The target is a lysozyme inhibitor LprI N-terminal domain-containing protein from unclassified Candidatus Rokubacteria, and the sequence used here may be just one domain of it. Its binding site is a largely helical surface that mixes hydrophobic, polar and charged side chains.

Target sequence: MNTPGMTLVVLGLTAFCNSGASDGRLTSAQPGPITCALDPGGVRYQRPCEAQFASSAANIKAKASVLQKVGVELGLSRDKIAEVADKTLNSVAWLRDLCADWNACAISQDAYQERKTRLVAIEDNFYSLARQAEKLRQAGTTKSVSDPAVRDLEARFAVHVAEASRLAPGR

Starting design, a three-helix minibinder of 65 residues: DEDNRELLRIIADGARIVRQLTPDPDDQAERLAKLEDIAARLADGGDPISLAFDVLDVIEEAMNQ

Predicted structure:
């Protein structure tokens, strides 16, 4: 067992724990509340639109990359996986736009929540599709047994793309 | 080997995301400890694809807080 590569991974994770105090400036940049006549009490608390978007986008891109590797084993189309991921990233970008509307008092609380729920459902469905694919891979699904389950997953990819596309603003 | 390098990048990005998304220091420490366990399982010869999904589950958990 050679230790240099694996030791570096462990040491890298330990170093992650040490840097939190030096990043304290990032936690002080919260904007104050705004006047918003659309809310009870006339006050609305802003949300961190860019940080939330960056985290979701990074997670989706990473899951899509791993899903491509799973897809090779299952015989899934690389182009279909890329399309599913791209449509999911579009929905997360629309969540960022929705968040900006919230911070600008450009949308009521009810309308914001309704649209957020639908866009978050697209993001959650992508995570569910990725978990389904990995479960099929780990089951060691034989080619004769996995064909209907893989076809079902592909059908779910197509539904996901269609549903994500329906949520585009200005349509 | 390529899968191991990709997992290491996912772990590093995950730790950054967990610190950014987890304001409570006890919750943050718990999530970072999960990432350390995943790295240890990789060192023990674990399947890097399965372990990558485990990292991504920790990230998803942090995003839902």
């Amino acid at each position: 067992m050679n230790t240099p590569g694996m030791t570096l991974v462990v040491l890298g994770l330990t170093a992650f724990c040490n840097s939190g105090a030096s990043d304290g400036r990032l936690t002080s940049a919260q904007p104050g509340p705004i006047t918003c006549a659309l809310d009870p009490g006339g006050v609305r608390y802003q949300r961190p639109c860019e940080a939330q978007f960056a985290s979701s986008a990074a997670n989706i891109k990473a899951k899509a990359s791993v899903l491509q590797k799973v897809g090779v084993e299952l015989g899934l189309s690389r182009d279909k996986i890329a399309e599913v991921a791209d449509k999911t990233l579009n929905s997360v970008a629309w969540l960022r736009d929705l968040c900006a509307d919230w911070n600008a008092c450009a949308i009521s609380q009810d309308a914001y929540q309704e649209r957020k729920t639908r866009l978050v459902a697209i993001e959650d469905n992508f995570y569910s599709l990725a978990r389904q694919a990995e479960k099929l891979r780990q089951a060691g699904t034989t080619k004769s047994v996995s064909d209907p389950a893989v076809r079902d997953l592909e059908a779910r990819f197509a539904v996901h793309v269609a549903e994500a596309s329906r949520l585009a603003p200005g349509r | 080997d390529e899968d191991n390098r990709e997992l290491l990048r996912i772990i590093a990005d995950g730790a950054r995301i967990v610190r950014q998304l987890t304001p409570d220091p006890d919750d943050q420490a718990e999530r970072l400890a999960k990432l350390e366990d995943i790295a240890a399982r990789l060192a023990d010869g674990g399947d890097p694809i399965s372990l990558a999904f485990d990292v991504l589950d920790v990230i998803e958990e942090a995003m839902n807080q």

The binder initially laid its third helix along the site, while its other two helices touched the target's N-terminal stretch. Each variant was compared with the baseline, the best design up to that point, and every mutation was in the binder. All structures and changes in binding came from a computer's assessment of modelled interfaces, and none was measured.

The first variant, N64F, was predicted to leave binding about the same. Asn64, at the end of the binder's third helix, had no steady contact, whereas phenylalanine rested against the target's Tyr127 in a shifted pose. Aromatic rings often pair well, but this contact brought no net gain, and the starting design remained the baseline.

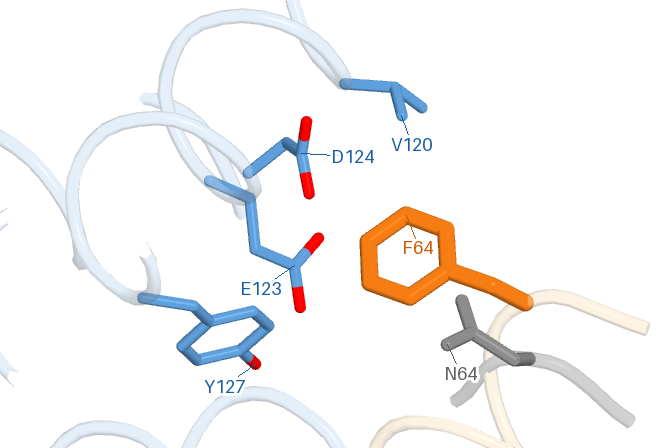
N64F is shown near target Val120, Glu123, Asp124 and Tyr127, with the old side chain gray, the new one orange and target residues blue. Throughout, dashed lines are the polar contacts of just the one model drawn; only those that persist from model to model count as bonds in the text.

F53I was predicted to diminish binding sharply. The binder's Phe53, in the third helix, had lain against the target's Val66, Val70, Ala130 and Glu134. With isoleucine, the complex could not be modelled reliably. A smaller, branched side chain probably could not span both target helices as the ring had.

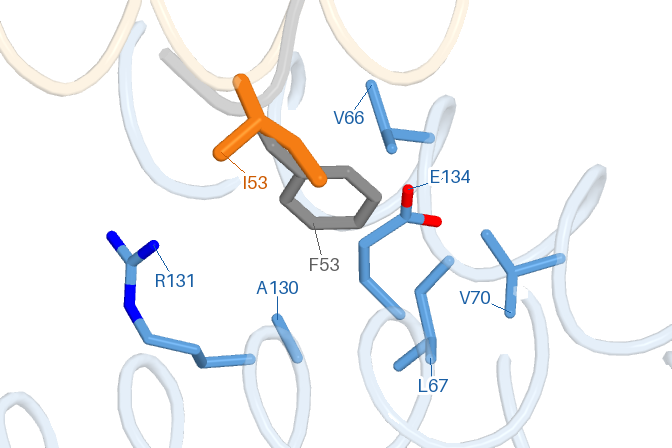
F53I is shown with target Val66, Val70, Ala130 and Glu134.

M63I gave a far better predicted binder and became the baseline. The binder's Met63 had touched target Ser55, Asn59 and Tyr127, while isoleucine kept only Asn59. However, the pose moved and the first helix gained contacts: its Ile10 met target Ala62, its Ile17 met target Ser55, and its Gln20 hydrogen-bonded to that serine. The shorter hydrophobic side chain may have let the whole binder settle more closely.

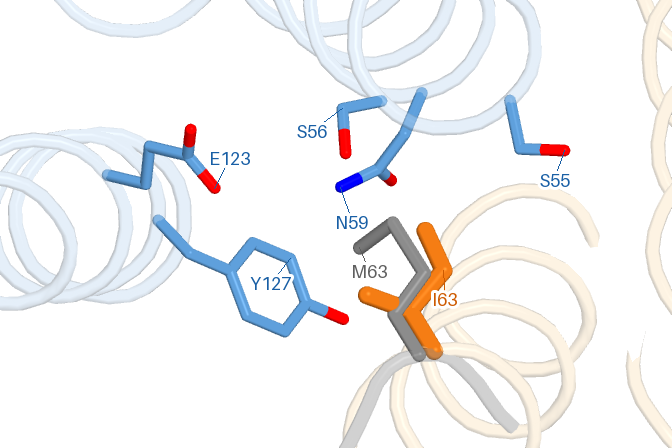
M63I is shown with target Ser55, Asn59 and Tyr127.

Together, V58A, I63E and Q65R were expected to hurt, and were dropped. Binder positions 58 and 65 had no steady contacts before or after. Glu63 traded isoleucine's packing against target Asn59 for hydrogen bonds to target Ser55 and the Ser56 backbone, but also approached the target's Glu123. Repulsion between the two acids is a plausible cause, though the mutations were not separated.

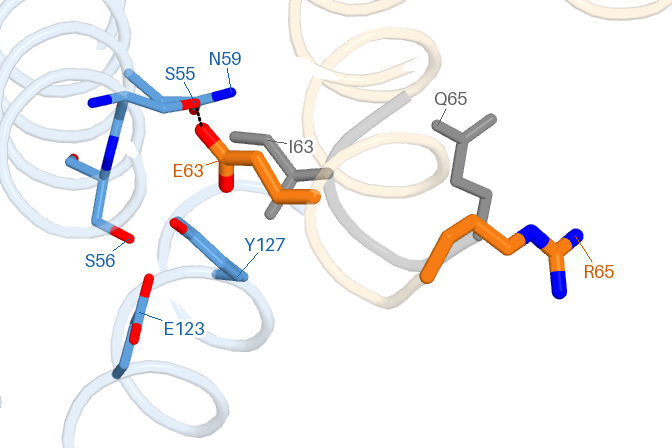
I63E and Q65R are shown with target Ser55, Ser56, Asn59 and Glu123.

The combination of I10Y, I49M and F53Y was predicted to destabilize the complex severely. Binder Ile10 had touched target Ala62, Ile49 had lain against target Lys69 and Arg137, and Phe53 had sat among target Val66, Val70, Tyr127, Ala130, Arg131 and Glu134. No dependable pose emerged afterward. Tyrosine's hydroxyl may have been hard to bury at position 53, but either other mutation could have been responsible.

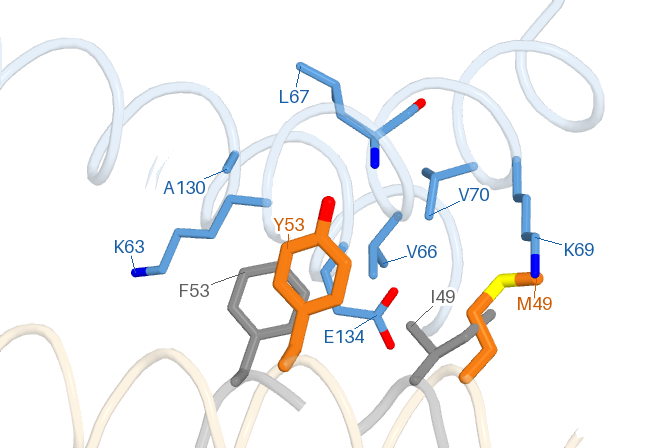
F53Y and I49M are shown with target Val66, Lys69, Val70, Ala130 and Glu134.

L56F was predicted to boost binding and was carried forward. In the middle of the binder's third helix, phenylalanine touched the same target residues as leucine: Ala62, Lys63, Val66 and Tyr127. The broader ring presumably covered that patch more fully. As the pose adjusted, binder Glu60 gained a hydrogen bond to target Asn59, while binder Arg19, Gln20 and Leu42 lost contacts.

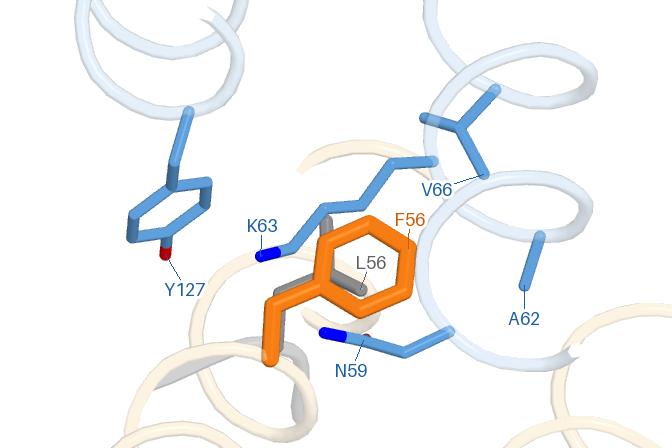
L56F is shown with target Ala62, Lys63, Val66 and Tyr127.

A variant with F56H, I59M and E60D was a much poorer predicted binder. Histidine at binder position 56 hydrogen-bonded to target Asn59 but lost target Val66, as did binder Ala52. Met59 lay against target Asn59 just as isoleucine had. Asp60 kept its bonds to target Asn59 and Lys63 but no longer reached Tyr127. A polar ring on a hydrophobic patch may have been costly, although this variant alone could not show that.

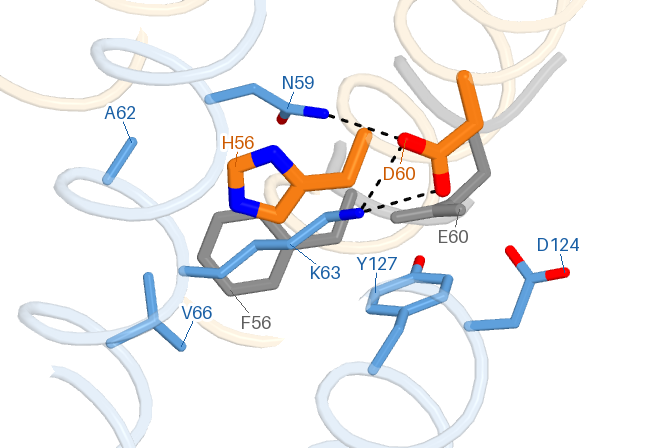
F56H and E60D are shown with target Asn59, Lys63, Val66 and Tyr127.

D1S, Q28R and N64F together were predicted to stabilize the complex, and all three entered the baseline. Binder positions 1 and 28 made no steady target contact in either form. Phe64, unlike the asparagine it replaced, lay against target Val120, Glu123, Asp124 and Tyr127, a wider footprint than in the first variant. Binder Leu21 also reached target Ser55, while binder Phe53 and Phe56 left Tyr127. The added packing may have helped, but the gain belonged to the set.

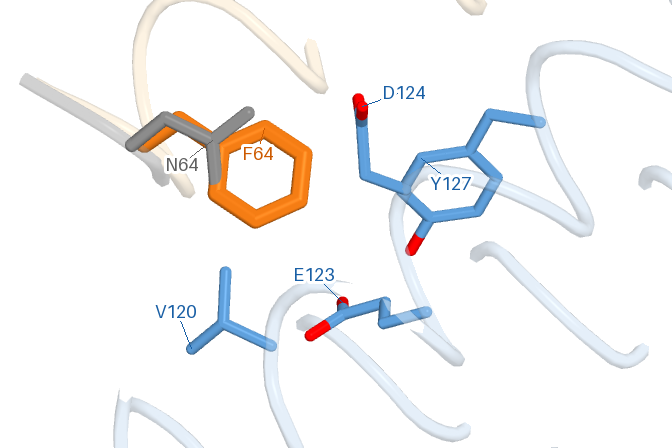
N64F is shown with target Val120, Glu123, Asp124 and Tyr127.

L21S was expected to hurt binding. Leu21, in the binder's first helix, had covered target Ala51 and Ser55, and serine made no steady contact. The pose shifted, costing binder Ser50 its hydrogen bond to target Gln138. Leucine's reach and nonpolar surface seemed to support this edge of the interface, so it stayed.

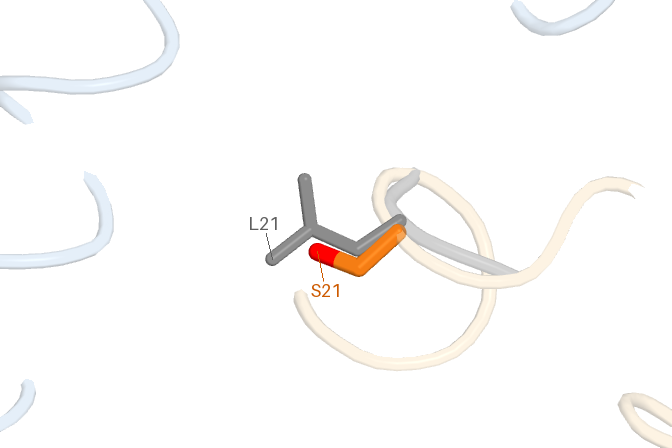
L21S is shown with the old binder laid onto the new pose, and no target residue near enough to draw.

Combining D3P, I17S and L21A made a poorer predicted binder. Proline removed the salt bridge from binder Asp3 to target Lys69. Ser17 only grazed target Ser55 and Asn59, where isoleucine had sat firmly against Ser55, and Ala21 lost leucine's contacts. All three weakened the first helix's hold, so their shares could not be assigned.

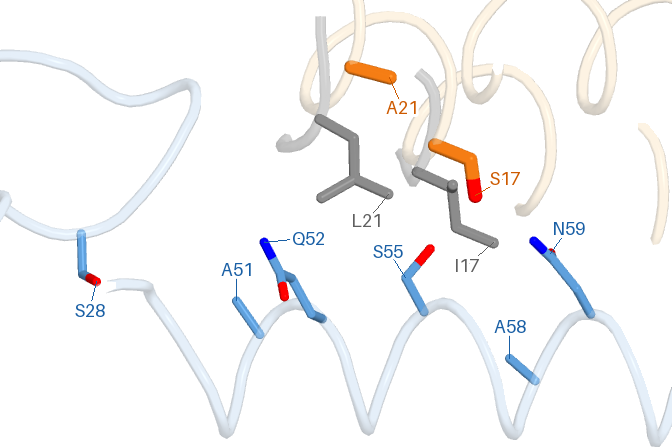
L21A and I17S are shown with target Ala51, Ser55 and Asn59.

D3L, I17V and Q20H were jointly predicted to diminish binding. Binder Leu3 touched target Lys69 but could not pair with its charge, while Val17 retained the contact with target Ser55. His20 exchanged glutamine's backbone hydrogen bond with target Ser28 for contacts with target Ala15 and Phe16. The lost salt bridge was one possible cause among several, and the baseline stood.

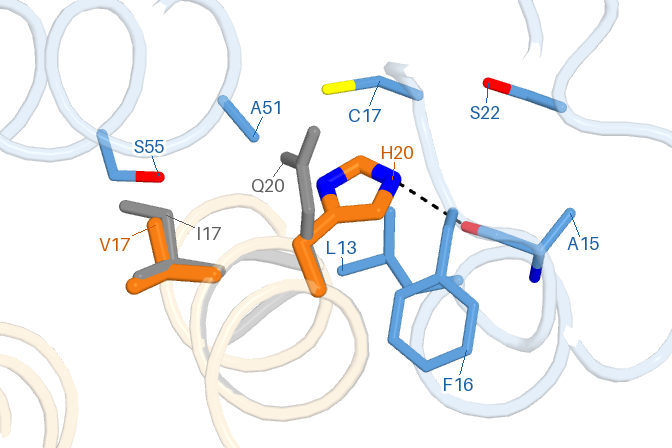
Q20H and I17V are shown with target Ala15, Phe16 and Ser55, the old binder being laid onto the new pose.

R28Q, which restored the original residue in the binder's second helix, was predicted to destabilize the complex. Neither side chain touched the target steadily, so direct contacts did not explain this. Elsewhere, binder Leu21 left target Ser55, and binder Glu60 lost its hydrogen bond to target Asn59. Arg28 was kept, and the reversal suggested that it had contributed indirectly to the earlier three-mutation gain.

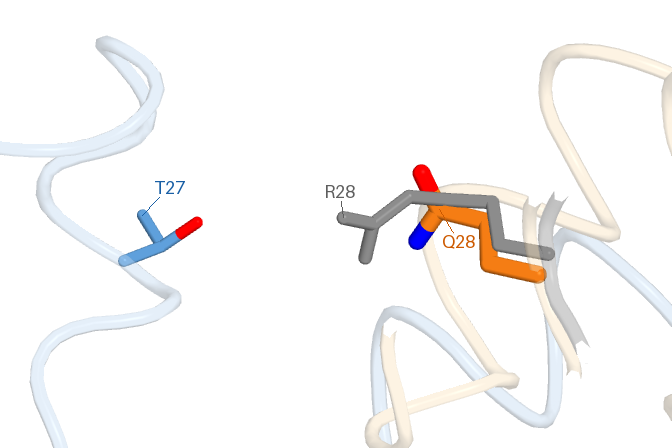
R28Q is shown with target Thr27.

F53I, now made in the updated baseline, was predicted to diminish binding greatly. Binder Phe53 had touched target Lys63, Val66, Val70, Ala130, Arg131 and Glu134, and isoleucine retained only Glu134. Neighboring binder Ala52 also came away from target Val66. Similar results in two backgrounds suggested that this pocket needed size and flatness as well as hydrophobicity.

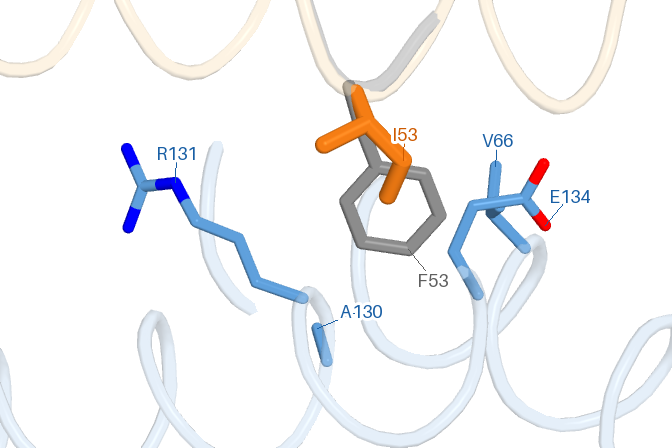
F53I is shown with target Val66, Ala130, Arg131 and Glu134, the old binder being laid onto the new pose.

E60L was expected to hurt badly. Leucine preserved the contact that binder Glu60 had made with target Tyr127, but it could form neither the salt bridge to target Lys63 nor the hydrogen bond to target Asn59. Leaving those polar groups without their partner probably accounted for much of the loss.

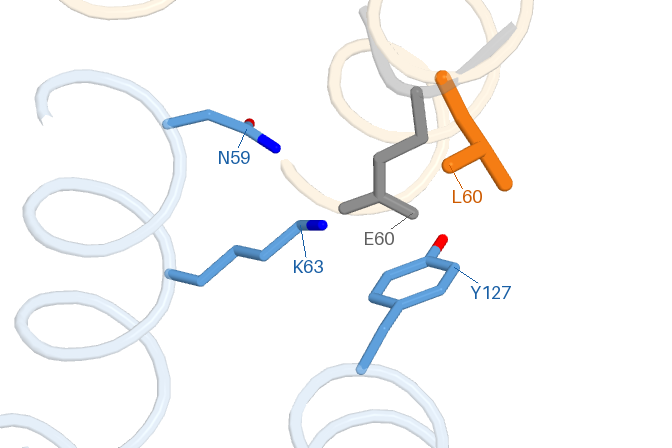
E60L is shown with target Asn59, Lys63 and Tyr127.

E60D was predicted to have little effect on binding, and the baseline kept glutamate. Aspartate did the converse of leucine, giving up target Tyr127 while holding target Asn59 and Lys63. The pair of results implied that the carboxylate mattered more than side-chain length. It also pointed toward F56H or I59M as the trouble in the earlier variant containing E60D.

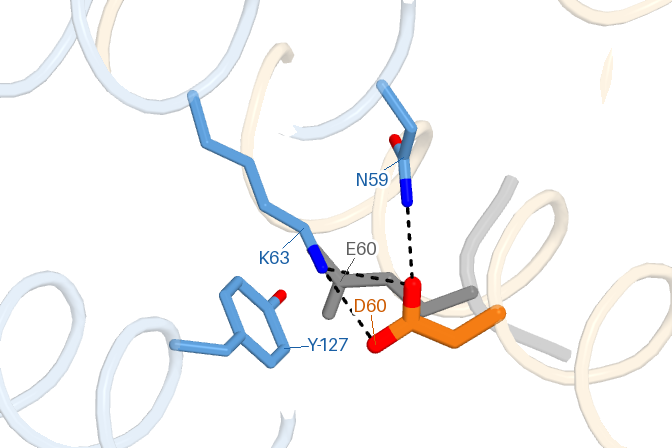
E60D is shown with target Asn59, Lys63 and Tyr127.

I49A produced a far poorer predicted binder. Ile49, near the start of the binder's third helix, had rested against target Arg137, whereas alanine only brushed that residue, Val66 and Glu134. Arginine's long stem offers a nonpolar surface, and a methyl group was probably too small to cover it.

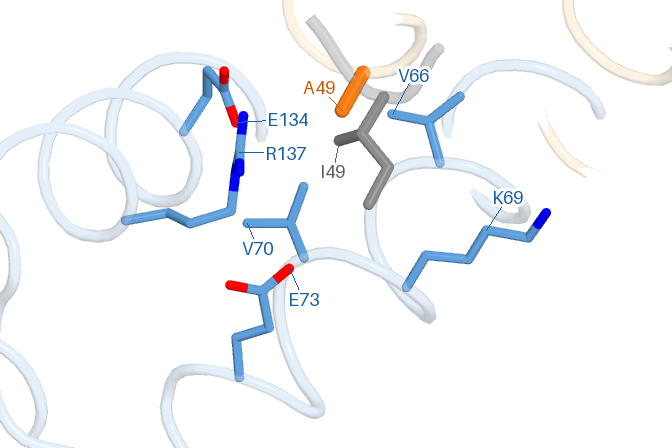
I49A is shown with target Val66, Glu134 and Arg137.

F56I was predicted to destabilize the complex markedly. Isoleucine at binder position 56 still touched target Ala62 and Lys63 but lost Val66, and binder Glu60 came close to the like-charged target Asp124. As with histidine here, losing Val66 accompanied a large decline, which suggested that covering it was an important part of the ring's role.

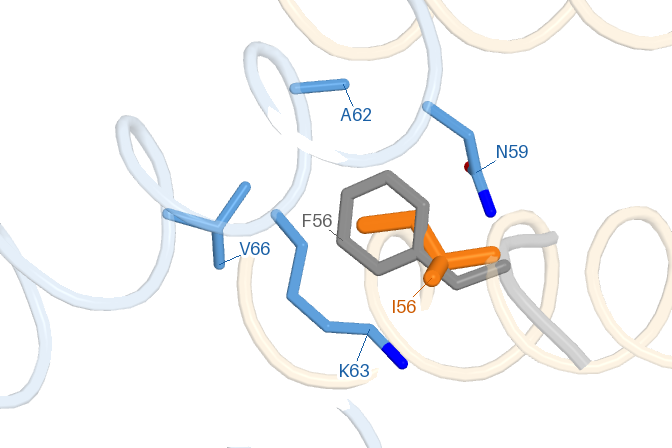
F56I is shown with target Ala62, Lys63 and Val66.

The best design overall therefore carried D1S, Q28R, L56F, M63I and N64F. It had a confidently modelled interface and was a far better predicted binder than the start.

Final sequence: SEDNRELLRIIADGARIVRQLTPDPDDRAERLAKLEDIAARLADGGDPISLAFDVFDVIEEAIFQ

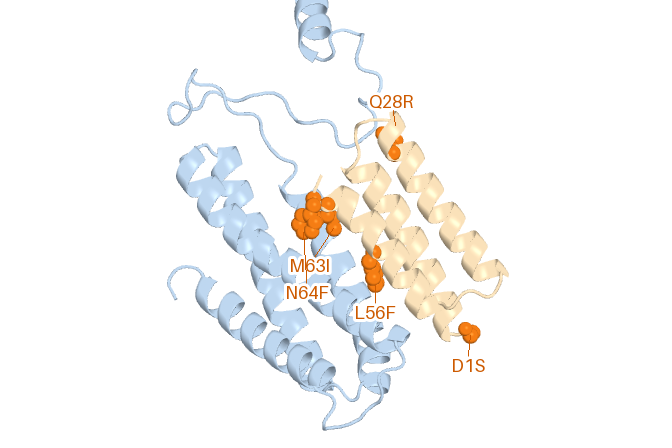
The whole final complex is shown with the target pale blue, the binder pale orange and the side chains that differ from the start as orange spheres.

For this target, the predictions favored an interface carried by the binder's third helix. They favored phenylalanine at binder position 53, spanning target Val66, Val70 and Ala130, and again at 56, covering target Ala62, Lys63 and Val66. Binder position 49 needed a substantial hydrophobic side chain against target Arg137, and position 60 needed an acid of either length for target Lys63 and Asn59. Isoleucine suited binder position 63, with Leu21 supporting the edge at target Ala51 and Ser55. Binder Arg28 was favored for unclear reasons, while Phe64 packed well but showed no benefit on its own.

The predictions argued against replacing the rings at binder positions 53 and 56 with isoleucine, shrinking 49 or 21, and removing the charge at 60. Less certainly, because the evidence came from combined mutations, they also discouraged a polar ring at 53 or 56, an acid at 63 near target Glu123, and breaking the salt bridge between binder Asp3 and target Lys69.